# Fitting an antibody Fv to a DUF2573 protein from Paenibacillus

A lone histidine marks one end of a helical site on a DUF2573 domain-containing protein from Paenibacillus. Beyond it, arginines, lysines and glutamates mingle with small alanines. The binder is an antibody Fv, made of heavy and light variable domains.

Target sequence: MTDNLSASFDALLEKYADLLTGHTDTATVEKVKMWALYNHMHKTMPNLTRHWNNANPEGKAAVRALFEEIKQMNEAHRANEGDEQ

Starting Fv: VH: EVQLQESGPSLVKPSQTLSLTCSVTGDSITNDYWSWIRKFPGNKLEYMGYIDEDGDTIYHPSLKSRISITRDTSKNQHYLQLSSVTTEDTATYYCANGRLRYWGEGTLVTVSA VL: DIVLTQSPATLSVTPGDSVSLSCRASQSVDISLHWYQQKSHESPRLLIKYATYSESGIPSRFSGSGSGTDFTLSINSVETEDFGMYFCQQSRGAIYTFGGGTKLEIK

Predicted complex (target, then binder):
Amino acid sequence: MTDNLSASFDALLEKYADLLTGHTDTATVEKVKMWALYNHMHKTMPNLTRHWNNANPEGKAAVRALFEEIKQMNEAHRANEGDEQ
Amino acid sequence: EVQLQESGPSLVKPSQTLSLTCSVTGDSITNDYWSWIRKFPGNKLEYMGYIDEDGDTIYHPSLKSRISITRDTSKNQHYLQLSSVTTEDTATYYCANGRLRYWGEGTLVTVSA
Amino acid sequence: DIVLTQSPATLSVTPGDSVSLSCRASQSVDISLHWYQQKSHESPRLLIKYATYSESGIPSRFSGSGSGTDFTLSINSVETEDFGMYFCQQSRGAIYTFGGGTKLEIK
Repeated sequence: MTDNLSASFDALLEKYADLLTGHTDTATVEKVKMWALYNHMHKTMPNLTRHWNNANPEGKAAVRALFEEIKQMNEAHRANEGDEQ
Repeated sequence: EVQLQESGPSLVKPSQTLSLTCSVTGDSITNDYWSWIRKFPGNKLEYMGYIDEDGDTIYHPSLKSRISITRDTSKNQHYLQLSSVTTEDTATYYCANGRLRYWGEGTLVTVSA
Repeated sequence: DIVLTQSPATLSVTPGDSVSLSCRASQSVDISLHWYQQKSHESPRLLIKYATYSESGIPSRFSGSGSGTDFTLSINSVETEDFGMYFCQQSRGAIYTFGGGTKLEIK
């Protein structure tokens, strides 16, 4: 993978996190990336994610917490933007 | 608005199975996690467990051998069963959604001979 | 289990006072810490979610702060309807846990 693709994709992820949550700090961008990837894996290969959940209850709890946190940040971000539309 | 209501007997004898029903209105139970919580005399709250959108359950470790949470999506209800009860299971039992935003009114269950 | 320790156990105040209630977690819960009010003969009421976010319909005198292991619920200018029990709850662990509660009572 070239440095140009990696840098431009990181910028895309940062912009995606900004639009979704209103935040661009490294920790939030990593959360958004994991959330998006897990969501994709669950939609396309649900037996994989269910098997992983059954074998990894702390991992299942961590993913639950991640999804709820992203949802909360998105709801808060949209409420702040409602006055600007 | 989502509303929850517990139902079941208020008195259960030791060694019997406590069975409670939570009836949900205002949303489908397939759209959320569904929880059972109890409050002991003395105001101690204990999270008992949940059933998730896929029908999978997680239980408090101290209850794992005695607890069952199930659901019937056609009736929009979820259920708590707690086997082999003792007087120490006397508590007010609540059902709630997964994020504990919506709570039932609670039902006092007394375990007494 | 993640243990939540609330302090003080009881706060006796006069309406109009401002108070802070503490919740300390035995390990980091990041921001997955929520605050509830429970009055006599009522179900718990969610006040603050994810440490700092007010639930819809909650008076602005309630606010939350903290992250990691140390959390605070603040009530600015306590009103008579605010007396009752306050609980913190974490949603980070495999099983949710509650704190032991703080009783807010009239002096």

All structures and binding effects here are computed, and none is measured in a laboratory. Binder residues carry H: (heavy) or L: (light), numbered sequentially along each chain, while target residues have no prefix. Each mutant is compared with the template, the best design so far. The first template is the starting Fv, which has no reliably predicted binding pose.

## 1. L:p.Gly93Ala + L:p.Ala94Glu

This pair is computed to be unfavorable. It adds a methyl group and a negative charge to CDR-L3, but neither mutant nor template docks convincingly, so there are no contacts to explain the result.

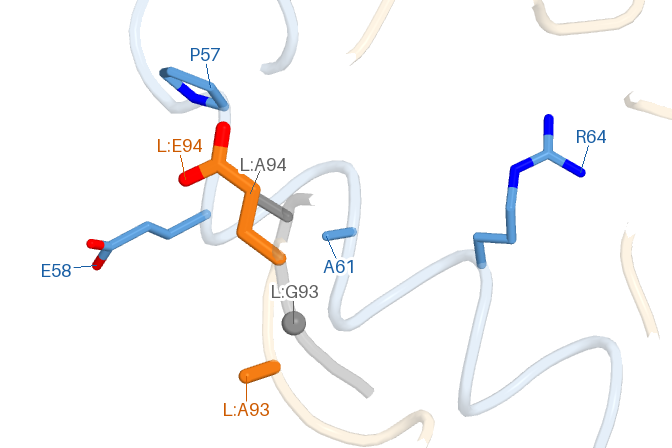
L:p.Gly93Ala + L:p.Ala94Glu near Pro57, Glu58, Ala61 and Arg64, with old side chains gray, new ones orange and target residues blue. Dashes in these pictures mark polar contacts in a single prediction; the text follows the consensus of the predictions, so the two can differ.

## 2. L:p.Tyr53Val

Predicted binding is reduced. A short, branched side chain replaces an aromatic ring in CDR-L2. The pose remains uncertain, leaving the cause unknown.

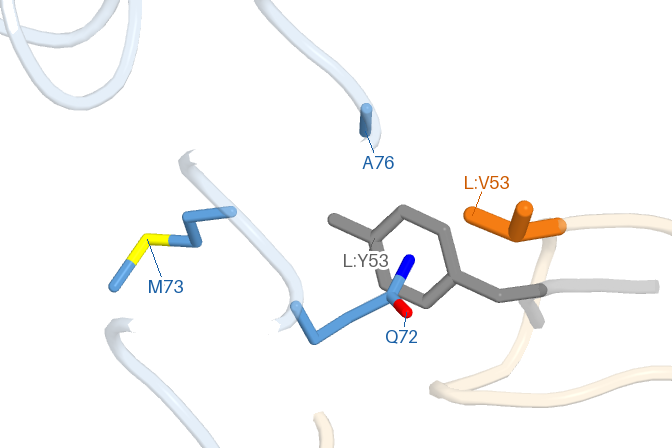
L:p.Tyr53Val with target residues Gln72, Met73 and Ala76.

## 3. H:p.Tyr50Asp + L:p.Gly93Ser

The calculation favors this mutant, and a defined pose appears. In CDR-H2, H:Asp50 forms a salt bridge with Arg64. In CDR-L3, L:Ser93 hydrogen-bonds to Glu58. Both pairings make chemical sense, a carboxylate meeting a cation and a hydroxyl meeting an acceptor, but this comparison cannot divide the credit. Both substitutions enter the template.

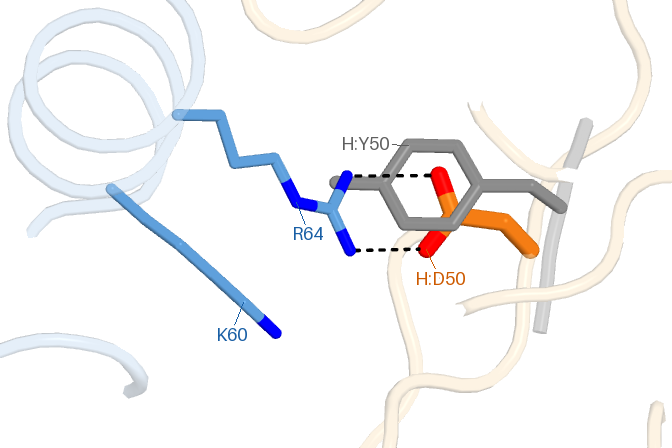
H:p.Tyr50Asp with target residues Lys60 and Arg64.

## 4. L:p.Ser32Glu

This substitution is predicted to be strongly deleterious. L:Ser32 in CDR-L1 only grazes Ala65, and with glutamate there the pose becomes unreliable. A longer, acidic side chain may fit poorly so close to Ala65 and the negative Glu69.

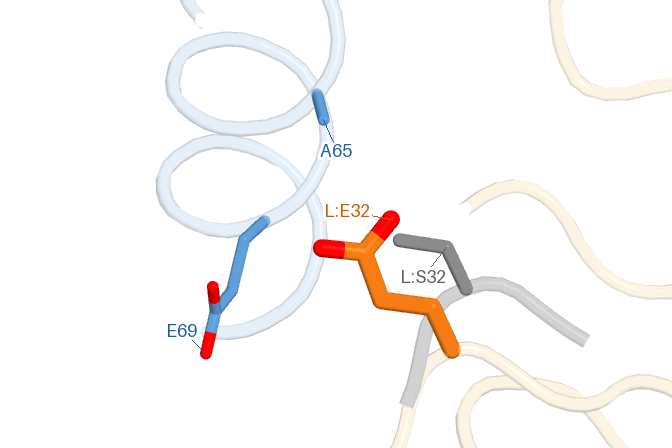
L:p.Ser32Glu beside target residues Ala65 and Glu69.

## 5. H:p.Asp50Glu + L:p.Ala94Leu

The mutant is expected to be a much weaker binder. In the template, H:Asp50 pairs with Arg64, while L:Ala94 rests against Pro57 and hydrogen-bonds through its backbone to Glu58. With both residues enlarged, no dependable pose remains. Either could be too big for its place.

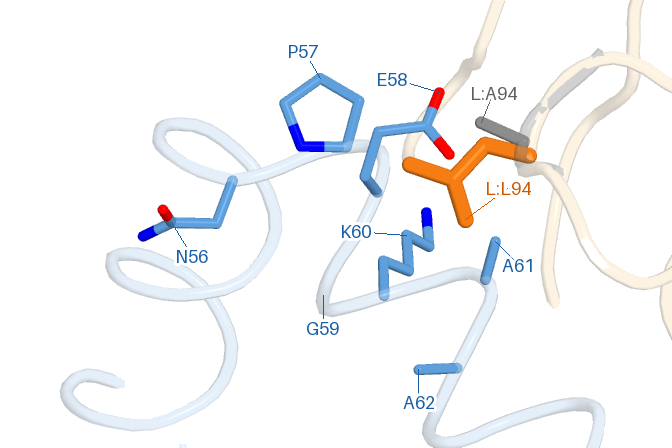
L:p.Ala94Leu laid onto the template's pose, among target residues Asn56 through Ala62.

## 6. H:p.Tyr33Asp

Predicted binding is sharply reduced. H:Tyr33 in CDR-H1 lies against Arg64, and the aspartate mutant has no clear pose. An acid near an arginine sounds attractive, but it probably cannot replace the broad packing surface of a ring.

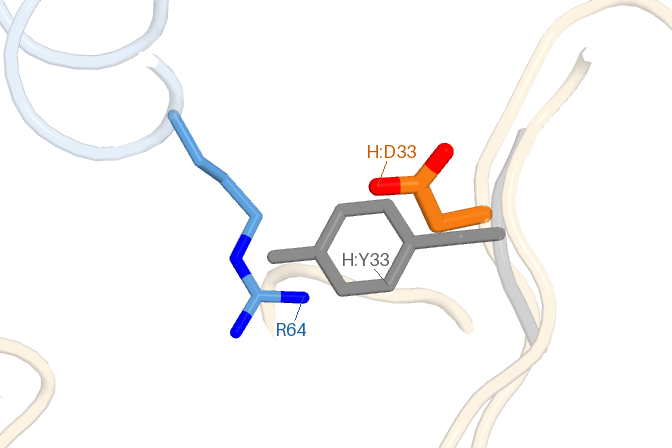
H:p.Tyr33Asp next to the target's Arg64.

## 7. H:p.Asp54Gly

This change is computed to be unfavorable. H:Asp54 in CDR-H2 hydrogen-bonds to His42, packs against Arg50 and makes a backbone hydrogen bond with it. Glycine holds no lasting contact.

The effect reaches CDR-L3, which loses its contacts with Pro57 and Glu58. New salt bridges join H:Arg99 to Glu75 and L:Asp30 to Lys31, and L:Tyr50 meets Gln72. The Fv seems to shift, and these gains evidently do not cover the losses.

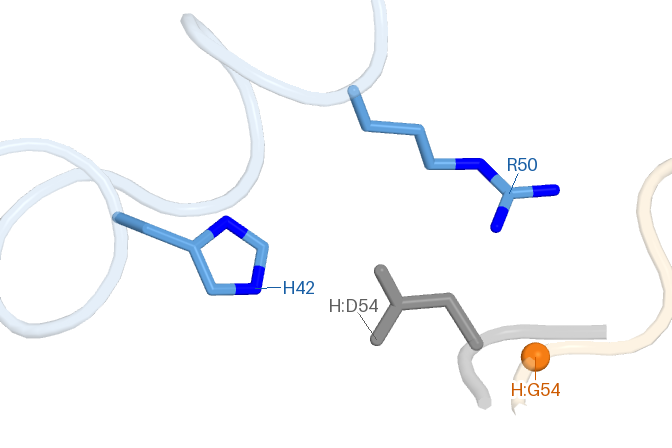
H:p.Asp54Gly with target residues His42 and Arg50.

## 8. H:p.Asp54Gln + H:p.Asp56Tyr

The calculation heavily disfavors this pair. It removes both the acid that bonds to His42 and H:Asp56, which forms a salt bridge with Arg50. No trustworthy pose survives. Neutralizing two charges that face a basic patch is a plausible cause, though their separate costs are unknown.

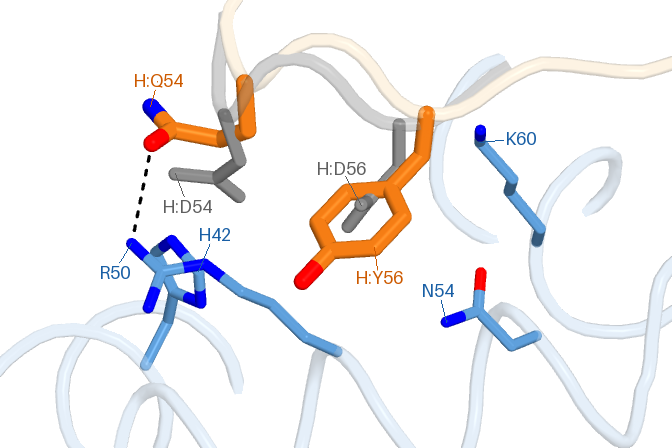
H:p.Asp54Gln + H:p.Asp56Tyr with His42, Arg50, Asn54 and Lys60 of the target.

## 9. H:p.Asp54Glu

The mutant is expected to be a weaker binder. Glutamate keeps the charge and forms a salt bridge with Arg50, but gives up the hydrogen bond to His42. CDR-L3 again loses Pro57 and Glu58, while other light-chain loops pick up Lys31, Gln72 and Ala76. Charge alone seems insufficient here, since one extra methylene changes how the whole Fv sits.

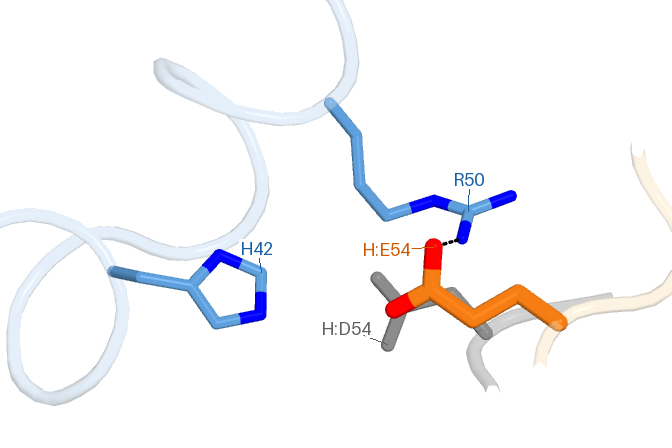
H:p.Asp54Glu with target residues His42 and Arg50.

## 10. H:p.Asp52Glu

This substitution is computed to be highly unfavorable. H:Asp52 in CDR-H2 both packs against Lys60 and forms a salt bridge with it. The glutamate mutant cannot be placed with confidence. With charge conserved, the extra length is the likely problem.

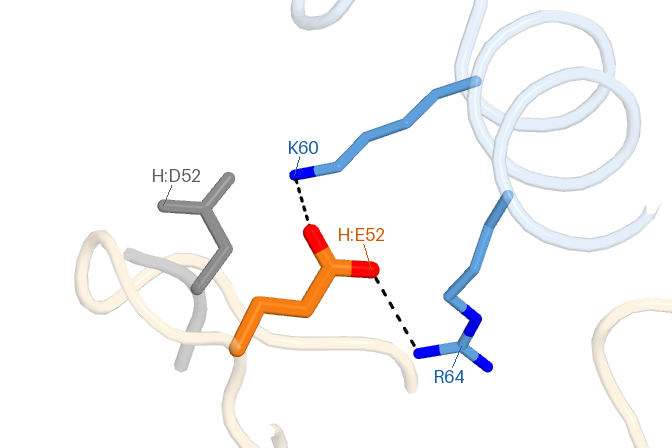
H:p.Asp52Glu near target residues Lys60 and Arg64.

## 11. H:p.Asp54Ala

Predicted binding is reduced, and the pose becomes uncertain. A methyl group can neither hydrogen-bond to His42 nor complement the charge of Arg50. Taken with glycine and glutamate, this suggests that the position needs both aspartate's carboxylate and its short reach.

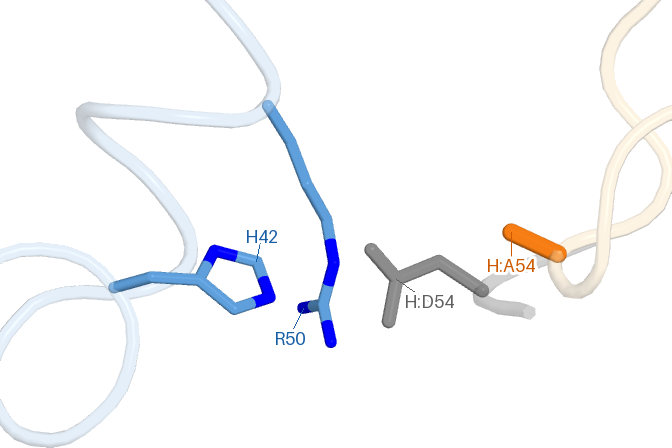
H:p.Asp54Ala facing target residues His42 and Arg50.

## 12. H:p.Arg99Pro

This substitution is predicted to be beneficial. H:Arg99 in CDR-H3 packs against Glu68 and forms a salt bridge with it, but also sits close to the positive Lys71. Proline only brushes Glu68. Relief from repulsion, perhaps helped by a stiffer loop, may outweigh the lost bridge. H:Pro99 joins the template.

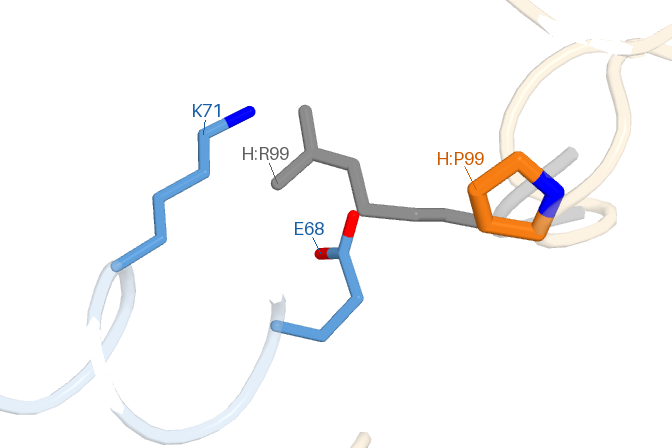
H:p.Arg99Pro with target residues Glu68 and Lys71.

## 13. H:p.Asp50Tyr

Restoring the original tyrosine is predicted to be strongly deleterious. The salt bridge to Arg64 gives way to glancing contacts with Ala61 and Arg64. H:Asp52 no longer packs against Lys60, and H:Asp54 loses its hold on Arg50.

Replacement bridges form from H:Glu53 to Arg64, H:Asp56 to Lys60 and L:Asp30 to Lys31, without rescuing the result. This reversion isolates H:Asp50 and shows that it matters in its own right, probably by anchoring the loop.

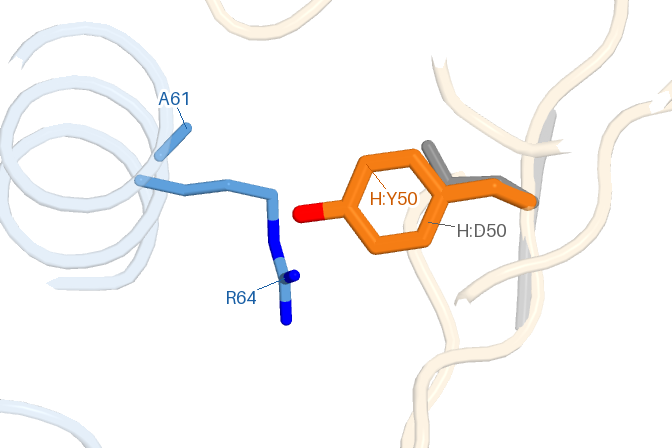
H:p.Asp50Tyr near Ala61 and Arg64, with the template laid onto the mutant's pose.

## 14. H:p.Tyr33Arg

The mutant is expected to bind far more weakly. The ring's packing against Arg64 goes, along with any reliable pose. Like charges may repel here, but aspartate also fares badly, so loss of the ring is the simplest shared explanation.

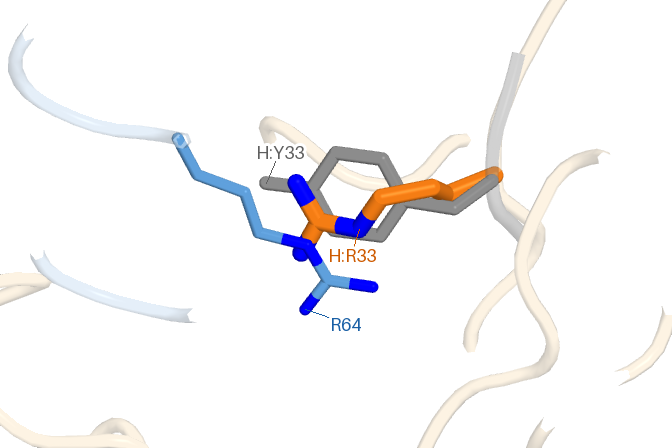
H:p.Tyr33Arg laid onto the template's pose beside Arg64.

## 15. L:p.Ala94Gly

The calculation disfavors this substitution. Alanine's packing on Pro57 and backbone bond to Glu58 fade to faint contacts with Pro57, Glu58 and Ala61. The L:Ser93 hydrogen bond also goes, as do the H:Asp52 packing on Lys60 and the H:Asp54 backbone bond to Arg50. L:Asp30 reaches Lys31 and L:Tyr50 meets Glu69. Alanine's methyl probably seats a loop that glycine leaves too flexible.

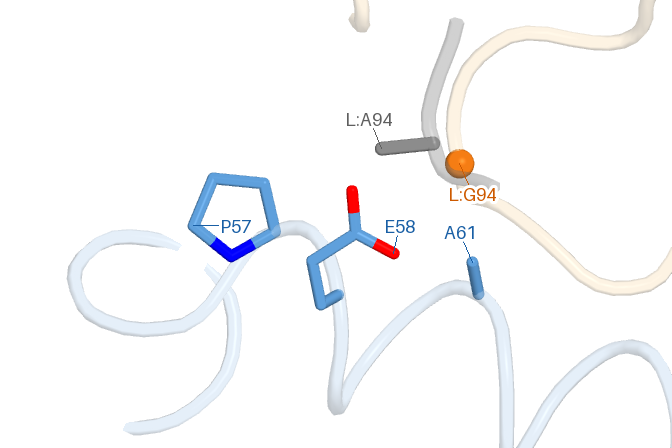
L:p.Ala94Gly with target residues Pro57, Glu58 and Ala61.

## 16. H:p.Asp50Tyr + H:p.Ile58Glu

Predicted binding is greatly reduced. H:Tyr50 merely skims Lys60 and Arg64, with no salt bridge. H:Ile58 in CDR-H2 packs against Lys60, whereas its replacement only grazes Pro57. The losses at H:Asp52 and H:Asp54 seen in mutant 13 recur, as does the L:Asp30 bridge to Lys31. Since the reversion alone is so costly, the effect of H:Glu58 remains unclear.

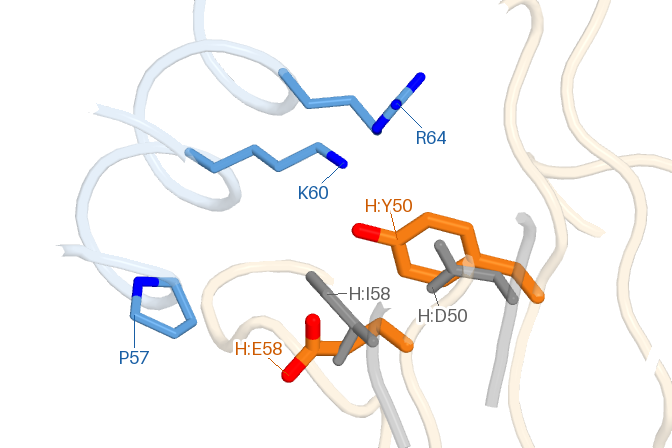
H:p.Asp50Tyr + H:p.Ile58Glu near target residues Pro57, Lys60 and Arg64.

## 17. L:p.Tyr53Arg + L:p.Ser93Thr

Together these are predicted to be about neutral. L:Arg53 keeps tyrosine's packing against Gln72 and adds a hydrogen bond to that residue's backbone. L:Thr93 loses serine's bond to Glu58, making only slight contact with it and Ala61, and H:Asp54 loses its backbone bond to Arg50. Gains and losses may cancel. The template stays as it is.

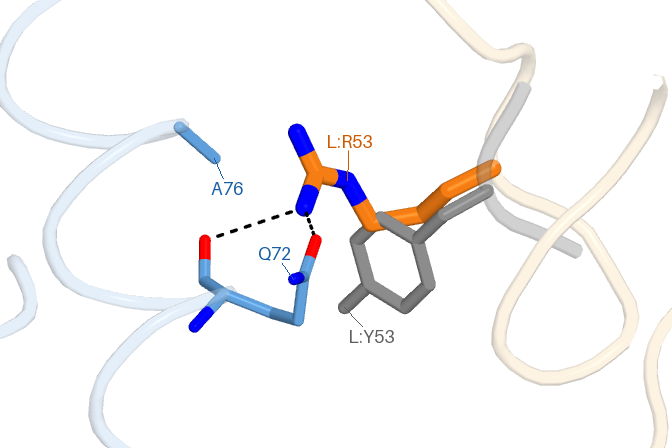
L:p.Tyr53Arg with target residues Gln72 and Ala76.

## 18. L:p.Tyr50Leu

This substitution is computed to be highly favorable. L:Tyr50 in CDR-L2 packs against Glu68, while leucine packs against both Glu68 and Gln72. These residues lie one helical turn apart, and a compact, branched side chain may nestle between their aliphatic stems better than a flat ring. L:Leu50 is retained.

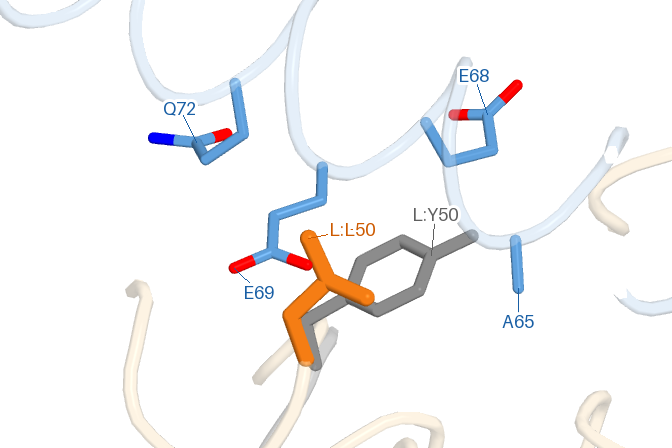
L:p.Tyr50Leu with target residues Ala65, Glu68, Glu69 and Gln72.

## The resulting Fv and what the target wants

Mutant 18 is the best design overall, carrying H:p.Tyr50Asp + H:p.Arg99Pro + L:p.Tyr50Leu + L:p.Gly93Ser. Its interface is confidently modelled, and its predicted binding is greatly improved over the start.

Final Fv: VH: EVQLQESGPSLVKPSQTLSLTCSVTGDSITNDYWSWIRKFPGNKLEYMGDIDEDGDTIYHPSLKSRISITRDTSKNQHYLQLSSVTTEDTATYYCANGPLRYWGEGTLVTVSA VL: DIVLTQSPATLSVTPGDSVSLSCRASQSVDISLHWYQQKSHESPRLLIKLATYSESGIPSRFSGSGSGTDFTLSINSVETEDFGMYFCQQSRSAIYTFGGGTKLEIK

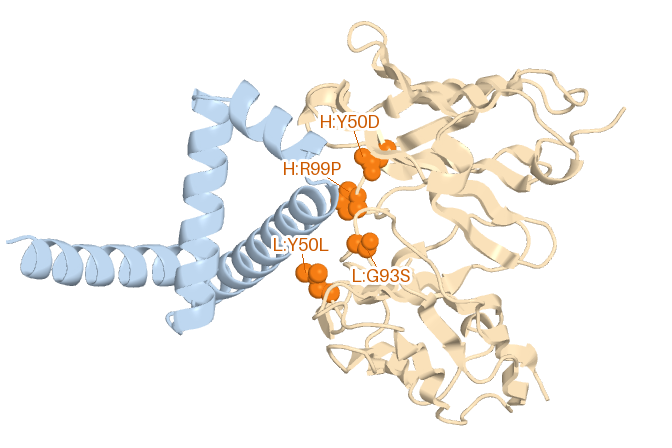
The whole final complex, with the target pale blue, the binder pale orange and side chains that differ from the start as orange spheres.

On the basic side of the site, the predictions favor short acids in CDR-H2: H:Asp50 for Arg64, H:Asp52 for Lys60, H:Asp54 for His42 and Arg50, and H:Asp56 for Arg50. They also favor the ring of H:Tyr33 against Arg64. H:Ile58 packs against Lys60, though neither it nor H:Asp56 is tested alone.

At Pro57 and Glu58, the favored designs carry small residues, L:Ala94 for packing and a backbone bond, and L:Ser93 for its hydroxyl. Further along, the calculation prefers compact, nonpolar L:Leu50 against Glu68 and Gln72, and proline over arginine at H:99. L:Ile31 packs against Glu69, while L:Tyr53 and the framework residue L:Lys49 engage Gln72.

The predictions argue against lengthening H:Asp52 or H:Asp54, stripping the acid from H:50 or H:54, putting a charge at H:33, and using glutamate at L:32 or glycine at L:94. Two like-charge pairs remain untested, H:Arg101 near Lys71 and L:Asp30 near Glu69. New salt bridges appear in several disfavored mutants, so they are a poor guide alone. The calculation favors side chains of the right length and shape that keep CDR-H2 and CDR-L3 seated together.